# Fitting an antibody to a winged helix-turn-helix regulator

Let's begin with an arginine. It projects from a helix of our target, a bacterial winged helix-turn-helix transcriptional regulator, offering both a charge to pair with and a long stem to lean against.

Here is the target: MTDVVSGACRALAHPVRRALLRSMSAGECDVGHLCTGAALDQPTVSKHLAALRRAGLVQVRVDGPRRCYSLAHPETLRPLLALLEELANRDDAAER

And here is our starting antibody Fv: VH: EVKLVESEGGLVQPGSSMKFSCTASGFTLKNREMAWVRQVPGKGLEWVANINSELPSTDYLDSLKSRFIISRDNAKNILYLQMSSLKSEDTATYYCARSGFFRGMAYWGQGTTLTVSS VL: DIVMTQSQKFMSTSVGDRVSVTCKASQNLNDFVAWYQQKPGQSPKALIYSASKRYSGVPDRFTGSGSGTDFTLTINNVQSEDLAYFCQQYYGRLITFGGGTKLEIK

Predicted starting complex, target first:
């Protein structure tokens, strides 16, 4: 049985997937835009998008031959990504 | 405390190359988005380049990407800007900055001045 | 490229006044805007991110507002120093700044 929270955390653990989510935080992106922004080839980006979709973090809209991706729950996910960035910006030393 | 200290600036001739370093302290450079921003005398701020926090990817101002290379040495905690084929319009004060996708450029170095003149 | 326009290059004001510095974007930026203060000969200092959030240690006399294309930095209780204020967009991969607004204190 897959725990929804654990699935989301596993998806968020990969830096490529976090970078893709950040790109989509500004709005809907097609796969080509995401490849350019991540400096990665399409098979690699498509693999990560599939993982994000399975975790319920992104949604896809088909527009003719294009697939356009967006955050599934931007009102929740954007603040979460911002908090993860804030956590990453803390000192490496123990908190006091 | 977070500190960013750029290397000494200089006066160079057109066509020359120059490399700036930015030594970071108070945080580890790894997994941080970093940027270079310049300020041409009499003008505002101009973003030069950034290096992604989590990917080996970089972005540049289009007019500079053939001549400028941003890089970092995570072991030494140093950010670099390699500049080649310098022109007089590259004369500016160059700032190292720690940025964030959701937080803008929270920390800036003191700046270092490049003068490109014959 | 996303153009950030600060239409007022200079603004006259007095110590203690409330001043609003504006910045207009060429496209919708959501809230991906930051504001910086710069003293002559010094590096920029971060004031506001996400259009309205203050960085740690920034006094509450600085208030950011707006979303989309129209953004405002409001400065309450203006101090006696000559300062410049810049907006910045970080919505796109290519970062751009406004041209800056310098307060002229009389």

That arginine is Arg22. Binder residues always carry a VH or VL label, the others belong to the target, and numbering runs sequentially along each chain. Every structure is computed, and every binding verdict is a prediction from the modelled interface, not a measurement.

## Round 1: VH F27H and R32K

We start in CDR-H1. VH Phe27 has no stable target contact, while VH Arg32 hydrogen-bonds to the Ala88 backbone and rests against Asn89.

Relative to the starting design, predicted binding deteriorates. The variant cannot be placed reliably, and we cannot tell which mutation is responsible. We keep neither.

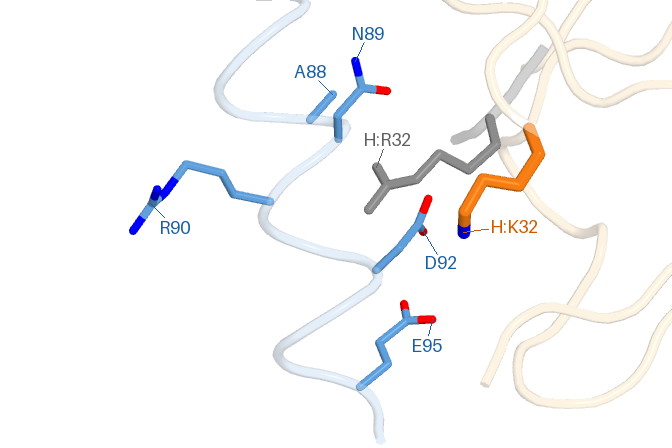
VH R32K near Ala88, Asn89 and Asp92, with the old side chain gray, the new one orange and target residues blue. Dashes in these pictures mark polar contacts in a single prediction; some don't hold up in repeat predictions, and the text doesn't count them.

## Round 2: VH F102G

In CDR-H3, VH Phe102 touches Arg22, Ser25, Leu81, Ala82 and Glu85, and its backbone hydrogen-bonds to Glu85.

The predicted binding verdict: greatly worsened. No dependable pose emerges. Glycine removes the side chain and adds flexibility, probably leaving a gap and a looser loop. We stay with the starting design.

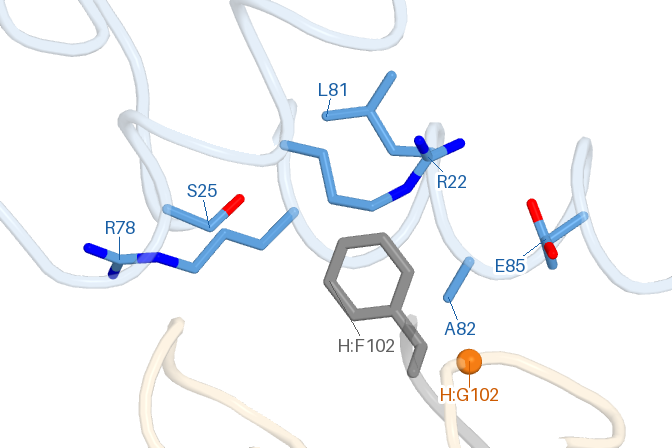
VH F102G among Arg22, Ser25, Leu81, Ala82 and Glu85.

## Round 3: VH G26K and R32K

VH Gly26, in CDR-H1, makes no lasting contact. VH Arg32, which meets Ala88 and Asn89, again becomes lysine.

The short version for this pair: likely better binding. VH Lys26 reaches Ala93, and VH Lys32 keeps Asn89 but loses the hydrogen bond. Asp91 now touches VH Phe27 and forms a salt bridge with VH Arg98. Since VH R32K is tolerated here, suspicion for round 1 falls on VH F27H. Both new lysines go forward.

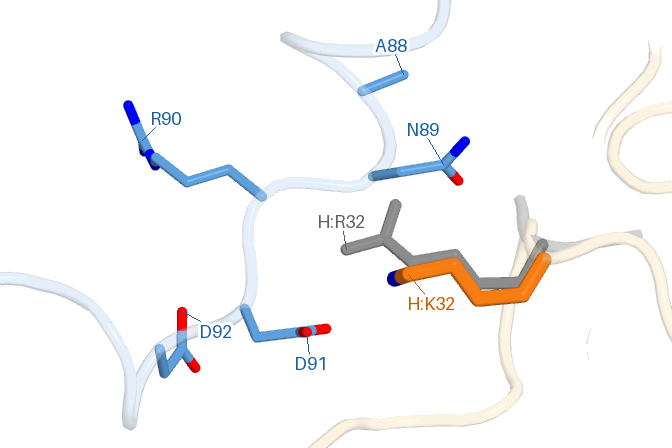
VH R32K beside Ala88, Asn89, Asp91 and Asp92.

## Round 4: VH N31S, E54D and F101R

VH Asn31 grazes Asn89. In CDR-H2, VH Glu54 touches Pro15 and forms salt bridges with Arg18 and Arg22. In CDR-H3, VH Phe101 leans on Arg22 and bonds through its backbone to Glu85.

Relative to the best design so far, predicted binding deteriorates, and the pose is uncertain. Aspartate has less reach than glutamate, and a new arginine could repel Arg22, but neither effect is isolated. We drop all three.

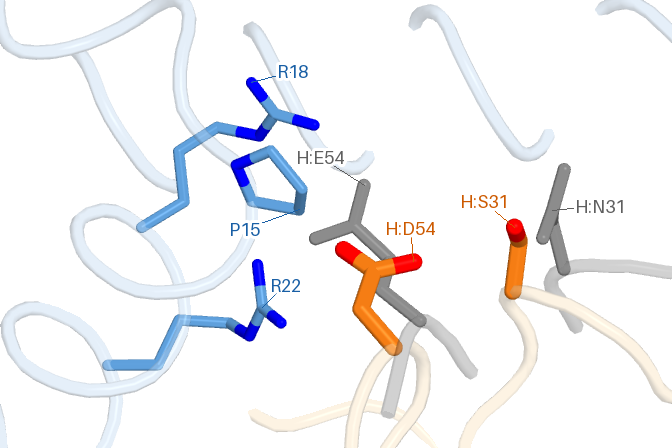
VH E54D and N31S, shown with Pro15, Arg18 and Arg22.

## Round 5: VL Y91M

Now to CDR-L3, where VL Tyr91 lies against Ala26 and hydrogen-bonds to its backbone.

The predicted verdict on VL Y91M: improved. Methionine keeps the Ala26 contact without the hydrogen bond. VL Phe32 gains Ser25, while VH Phe27 loses Asp91. A flexible, nonpolar side chain may fit this target loop better than a broad ring. We carry it forward.

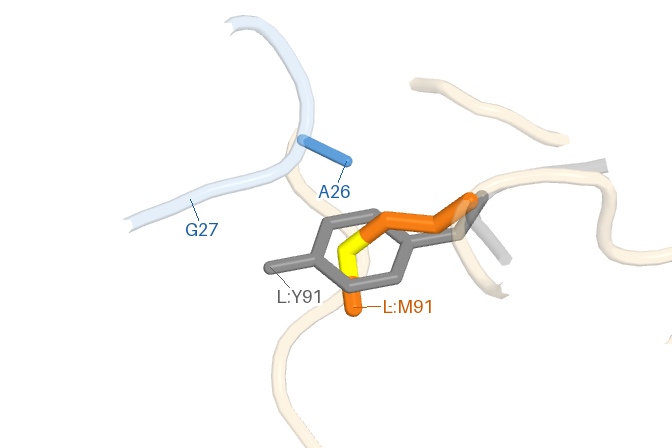
VL Y91M next to Ala26 and Gly27.

## Round 6: VL F32Y and M91Y

VL Phe32, in CDR-L1, sits against Ser25, Ala26 and Arg78, and VL Met91 shares Ala26.

The short version for the two tyrosines: likely much worse binding. VL Tyr91 still touches Ala26, but VL Tyr32 retains only Arg78. Elsewhere, VH Arg98 gains a hydrogen bond to Asn89. Undoing round 5 probably explains some of the loss, and the two rings may crowd each other. Neither is kept.

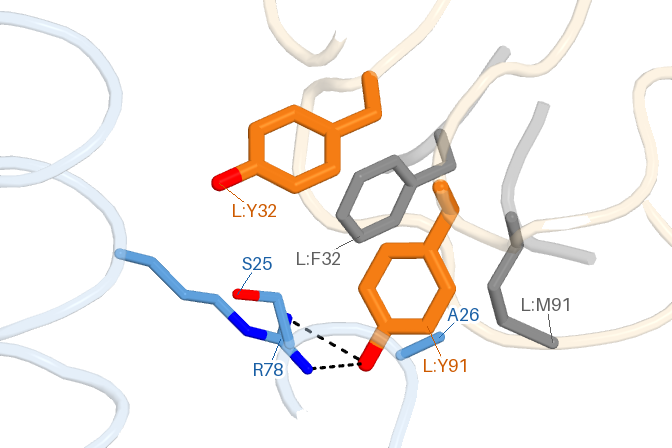
VL F32Y and M91Y with Ser25, Ala26 and Arg78.

## Round 7: VL F32H

This time VL Phe32, with those same contacts, changes alone.

Against the best design so far, predicted binding deteriorates. Histidine hydrogen-bonds to Arg78 but gives up the packing, and VH Glu54 loses its salt bridge to Arg22. The polar contact apparently cannot replace a larger nonpolar face, so phenylalanine stays.

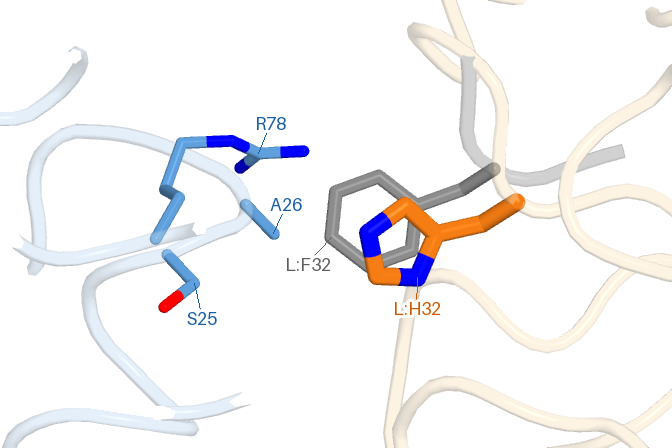
VL F32H with Ser25, Ala26 and Arg78.

## Round 8: VH K32T and R103Y, VL R93Y

In the current model, VH Lys32 forms a salt bridge with Asp92, as VH Arg103 does with Glu86. VL Arg93 touches His33 and Gly37.

The predicted binding verdict: worsened. VH Thr32 touches Asn89. VH Tyr103 lies along Ala82, Glu85 and Glu86, bonding to the Ala82 backbone, while VL Tyr93 bonds to Ser23 and keeps Gly37. These contacts may not repay the lost salt bridges to an acidic helix. We discard the set.

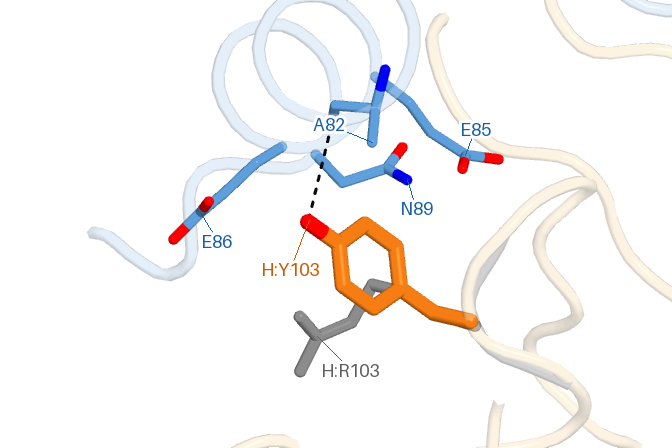
VH R103Y alongside Ala82, Glu85, Glu86 and Asn89.

## Round 9: VH F101L and VL F32L

Two rings become leucines. VH Phe101 meets Arg22 and, through its backbone, Glu85, while VL Phe32 covers Ser25, Ala26 and Arg78.

The short version: likely much worse binding. No trustworthy placement is found. Leucine is hydrophobic but lacks the flat face that can lie against an arginine, which may matter at either position. Both rings stay.

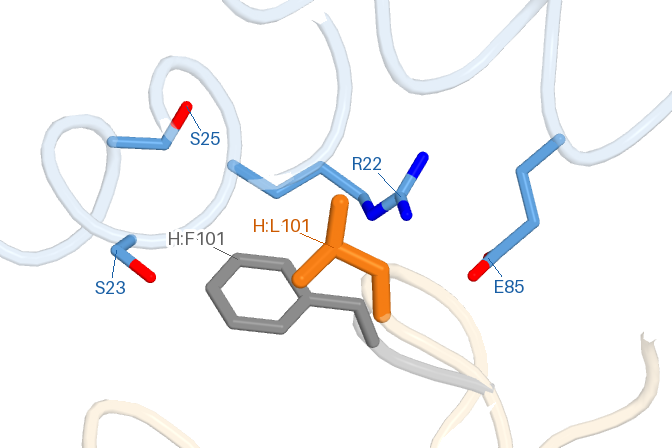
VH F101L laid onto the earlier design's pose, near Arg22, Ser25 and Glu85.

## Round 10: VH E54Y, L55I and F102R

VH Glu54 touches Pro15 and pairs with Arg18 and Arg22. VH Leu55 contacts Val16, Ala19 and Ala38. VH Phe102 spans the helices carrying Arg22 and Glu85.

Relative to the best design so far, predicted binding improves, and the pose shifts. VH Tyr54 keeps Pro15 without the salt bridges, and VH Ile55 covers Pro15, Val16 and Ala19. VH Arg102 lies against Ala82 and Leu83, retaining the backbone bond to Glu85.

Elsewhere, VH Val2 reaches Ala94 and VH Ser57 reaches Ala38, although VH Glu33 comes close to the like-charged Glu85. Unlike glycine, arginine offers a long stem for packing, and its charge may suit this acidic helix. We cannot divide the credit, and all three go forward.

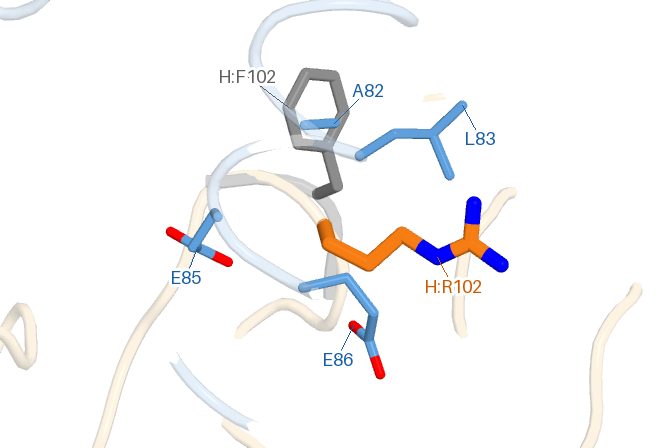
VH F102R near Ala82, Leu83, Glu85 and Glu86, with the old binder laid onto the new pose.

## Round 11: VH S57T, VL N30D and M91Y

VH Ser57 bonds to the Gly37 backbone and touches Ala38. VL Asn30 hydrogen-bonds to Glu75. VL Met91 now contacts Ala26 and Arg78, with its backbone bonding to Arg22 and Ser25.

The predicted verdict: greatly worsened, with no reliable pose. The aspartate could repel Glu75, and tyrosine has already fared worse than methionine at VL position 91. We keep none of these.

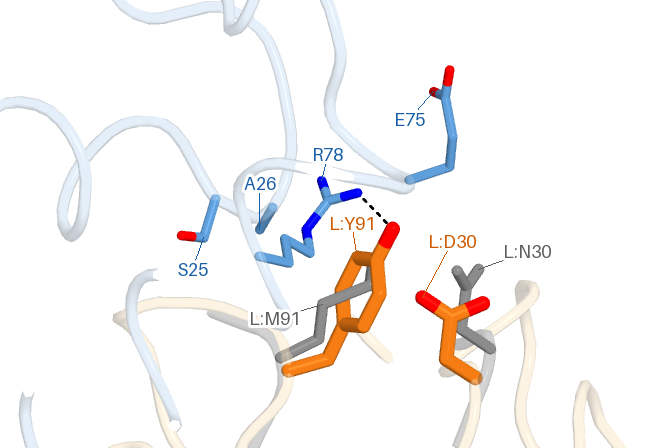
VL M91Y and N30D with Ser25, Ala26, Glu75 and Arg78.

## Round 12: VH Y54V and R98V, VL G92Q

VH Tyr54 rests on Pro15. VH Arg98 hydrogen-bonds to Asn89 and forms salt bridges with Asp92 and Glu95. The VL Gly92 backbone bonds to Arg22.

The short version for this trio: likely much worse binding. The complex is too uncertain to read. Valine cannot make those salt bridges, which is one plausible cause, though the other mutations may contribute. The set is dropped.

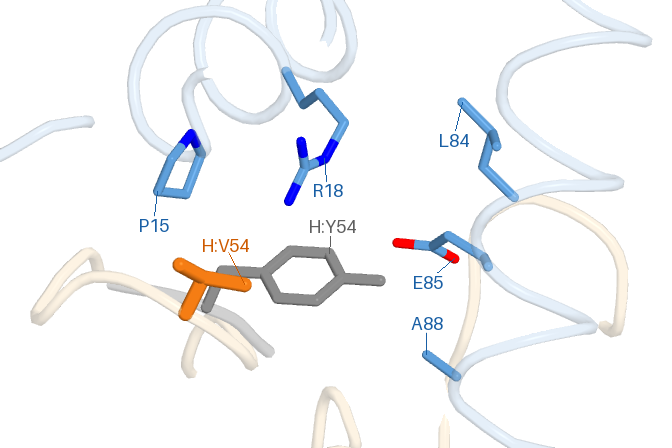
VH Y54V near Pro15, Arg18, Leu84 and Ala88.

## Round 13: VL G92D and R93M

These are neighbours in CDR-L3. VL Gly92 bonds through its backbone to Arg22, and VL Arg93 now lies against Arg22 and Ser23.

Against the best design so far, predicted binding deteriorates sharply, and no convincing pose appears. Both attempts to replace VL Gly92 fare badly, so the loop may need its small size or flexibility, but neither attempt changes it alone. Both original residues stay.

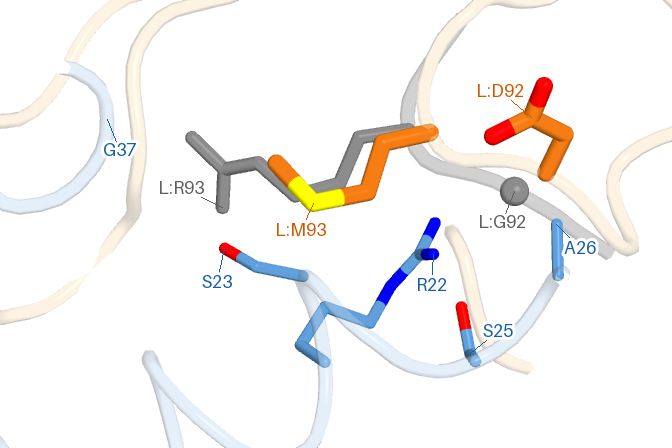
VL G92D and R93M laid onto the earlier design's pose, near Arg22, Ser23 and Gly37.

## Round 14: VH G100S and VL M91L

VH Gly100, in CDR-H3, only brushes Glu85. VL Met91 touches Ala26 and Arg78 and makes backbone bonds to Arg22 and Ser25.

The predicted binding verdict: improved. VH Ser100 lightly contacts Arg22, Glu85 and Asn89, and VL Leu91 fits against Ser25, Ala26 and Arg78. VH Arg103 gains packing with Glu86, and VL Phe32 with Ala82. Meanwhile, VH Phe101 loses Ser25, and the backbone bonds from VH Arg102 to Glu85 and VL Gly92 to Arg22 disappear.

Snugger packing may be responsible, but such mixed changes don't clearly explain the gain. Both mutations go forward.

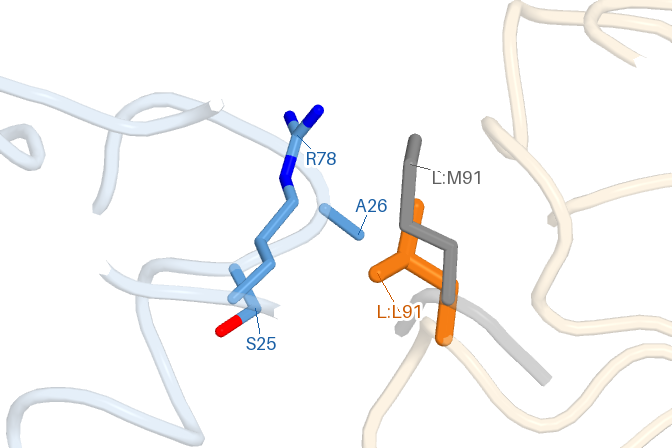
VL M91L beside Ser25, Ala26 and Arg78.

## Round 15: VH F101E and R102F

VH Phe101 now sits among Arg22, Arg78, Leu81 and Ala82, with its backbone bonded to Glu85. VH Arg102 touches Ala82, Leu83 and Glu86.

The short version: likely much worse binding. There is no dependable pose. Glutamate would put a charge into a partly nonpolar site near Glu85, and phenylalanine at VH position 102, acceptable earlier, may not suit the shifted pose. We take neither.

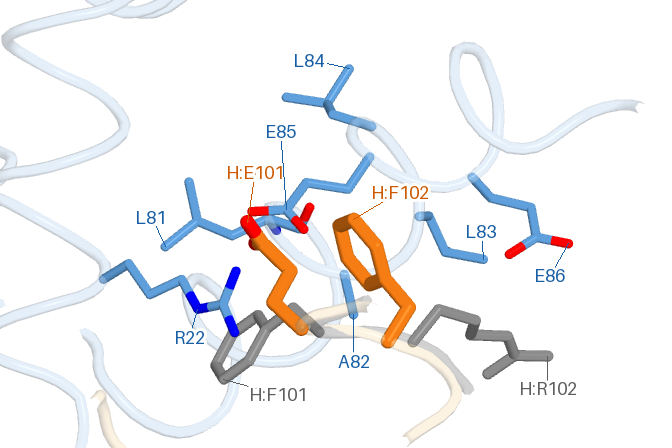
VH F101E and R102F laid onto the earlier design's pose, near Arg22, Leu81, Ala82 and Glu85.

## Round 16: VH T28Y and R102V, VL R93P

In CDR-H1, VH Thr28 hydrogen-bonds to Asp92 through both backbone and side chain. VH Arg102 lies along Ala82, Leu83 and Glu86, while VL Arg93 bonds to Ser23 and touches Gly37.

Relative to the best design so far, predicted binding deteriorates sharply. VH Tyr28 touches Asp92 and keeps the backbone bond, but loses the side-chain bond. VH Val102 meets Ala82, Glu85 and Glu86, and VL Pro93 touches Arg22 and Ser23 without a hydrogen bond.

Among other shifts, VL Gly92 regains its bond to Arg22, while VH Lys32 loses Asn89 and VH Ile55 loses Ala38. The lost side-chain hydrogen bonds and positive charges may outweigh the gains. We discard all three.

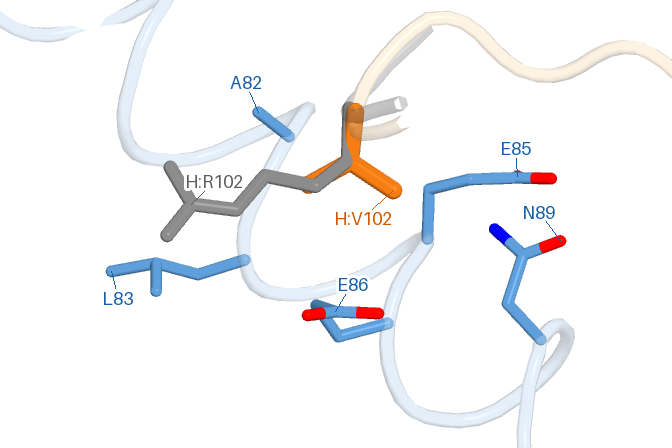
VH R102V beside Ala82, Leu83, Glu85 and Glu86.

## What this target wants

The overall best design comes from round 14. It carries VH G26K, R32K, E54Y, L55I, G100S and F102R, plus VL Y91L. Its interface is modelled with confidence, and it is predicted to bind far better than the start.

Here is its sequence: VH: EVKLVESEGGLVQPGSSMKFSCTASKFTLKNKEMAWVRQVPGKGLEWVANINSYIPSTDYLDSLKSRFIISRDNAKNILYLQMSSLKSEDTATYYCARSSFRRGMAYWGQGTTLTVSS VL: DIVMTQSQKFMSTSVGDRVSVTCKASQNLNDFVAWYQQKPGQSPKALIYSASKRYSGVPDRFTGSGSGTDFTLTINNVQSEDLAYFCQQYLGRLITFGGGTKLEIK

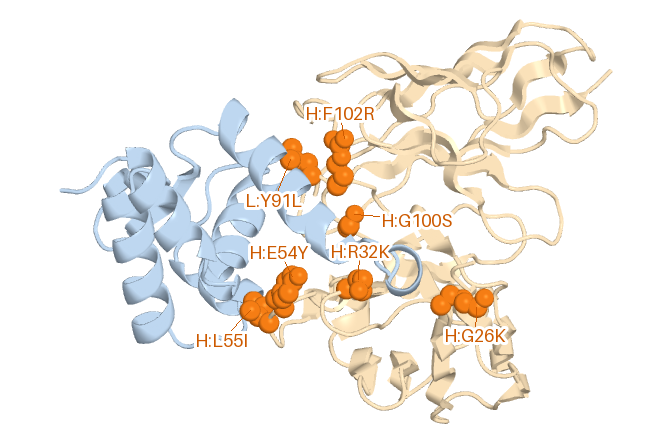
The final complex, with the target pale blue, the binder pale orange and side chains that differ from the start as orange spheres.

So what should you take home? At the centre, the predictions favor flat, nonpolar rings: VH Phe101 against Arg22 and Leu81, and VL Phe32 against Arg78 and Ala82. Beside Ala26, they favor methionine or leucine at VL position 91. Around Pro15, VH Tyr54 and VH Ile55 supply packing, although their benefit is seen only together with VH F102R.

Along the acidic helix, the predictions favor long, positive side chains, with VH Arg102 and VH Arg103 at Glu86. Small polar residues make the surrounding hydrogen bonds: VH Thr28 to Asp92, VH Ser57 to Gly37, and VL Asn30 to Glu75 and Arg78.

The clearest things to avoid are glycine at VH position 102, histidine at VL position 32 and tyrosine at VL position 91. More tentatively, because those mutations come in groups, the predictions argue against adding acids near Glu75 or Glu85, removing the CDR-H3 arginines, or replacing VL Gly92 and VL Arg93.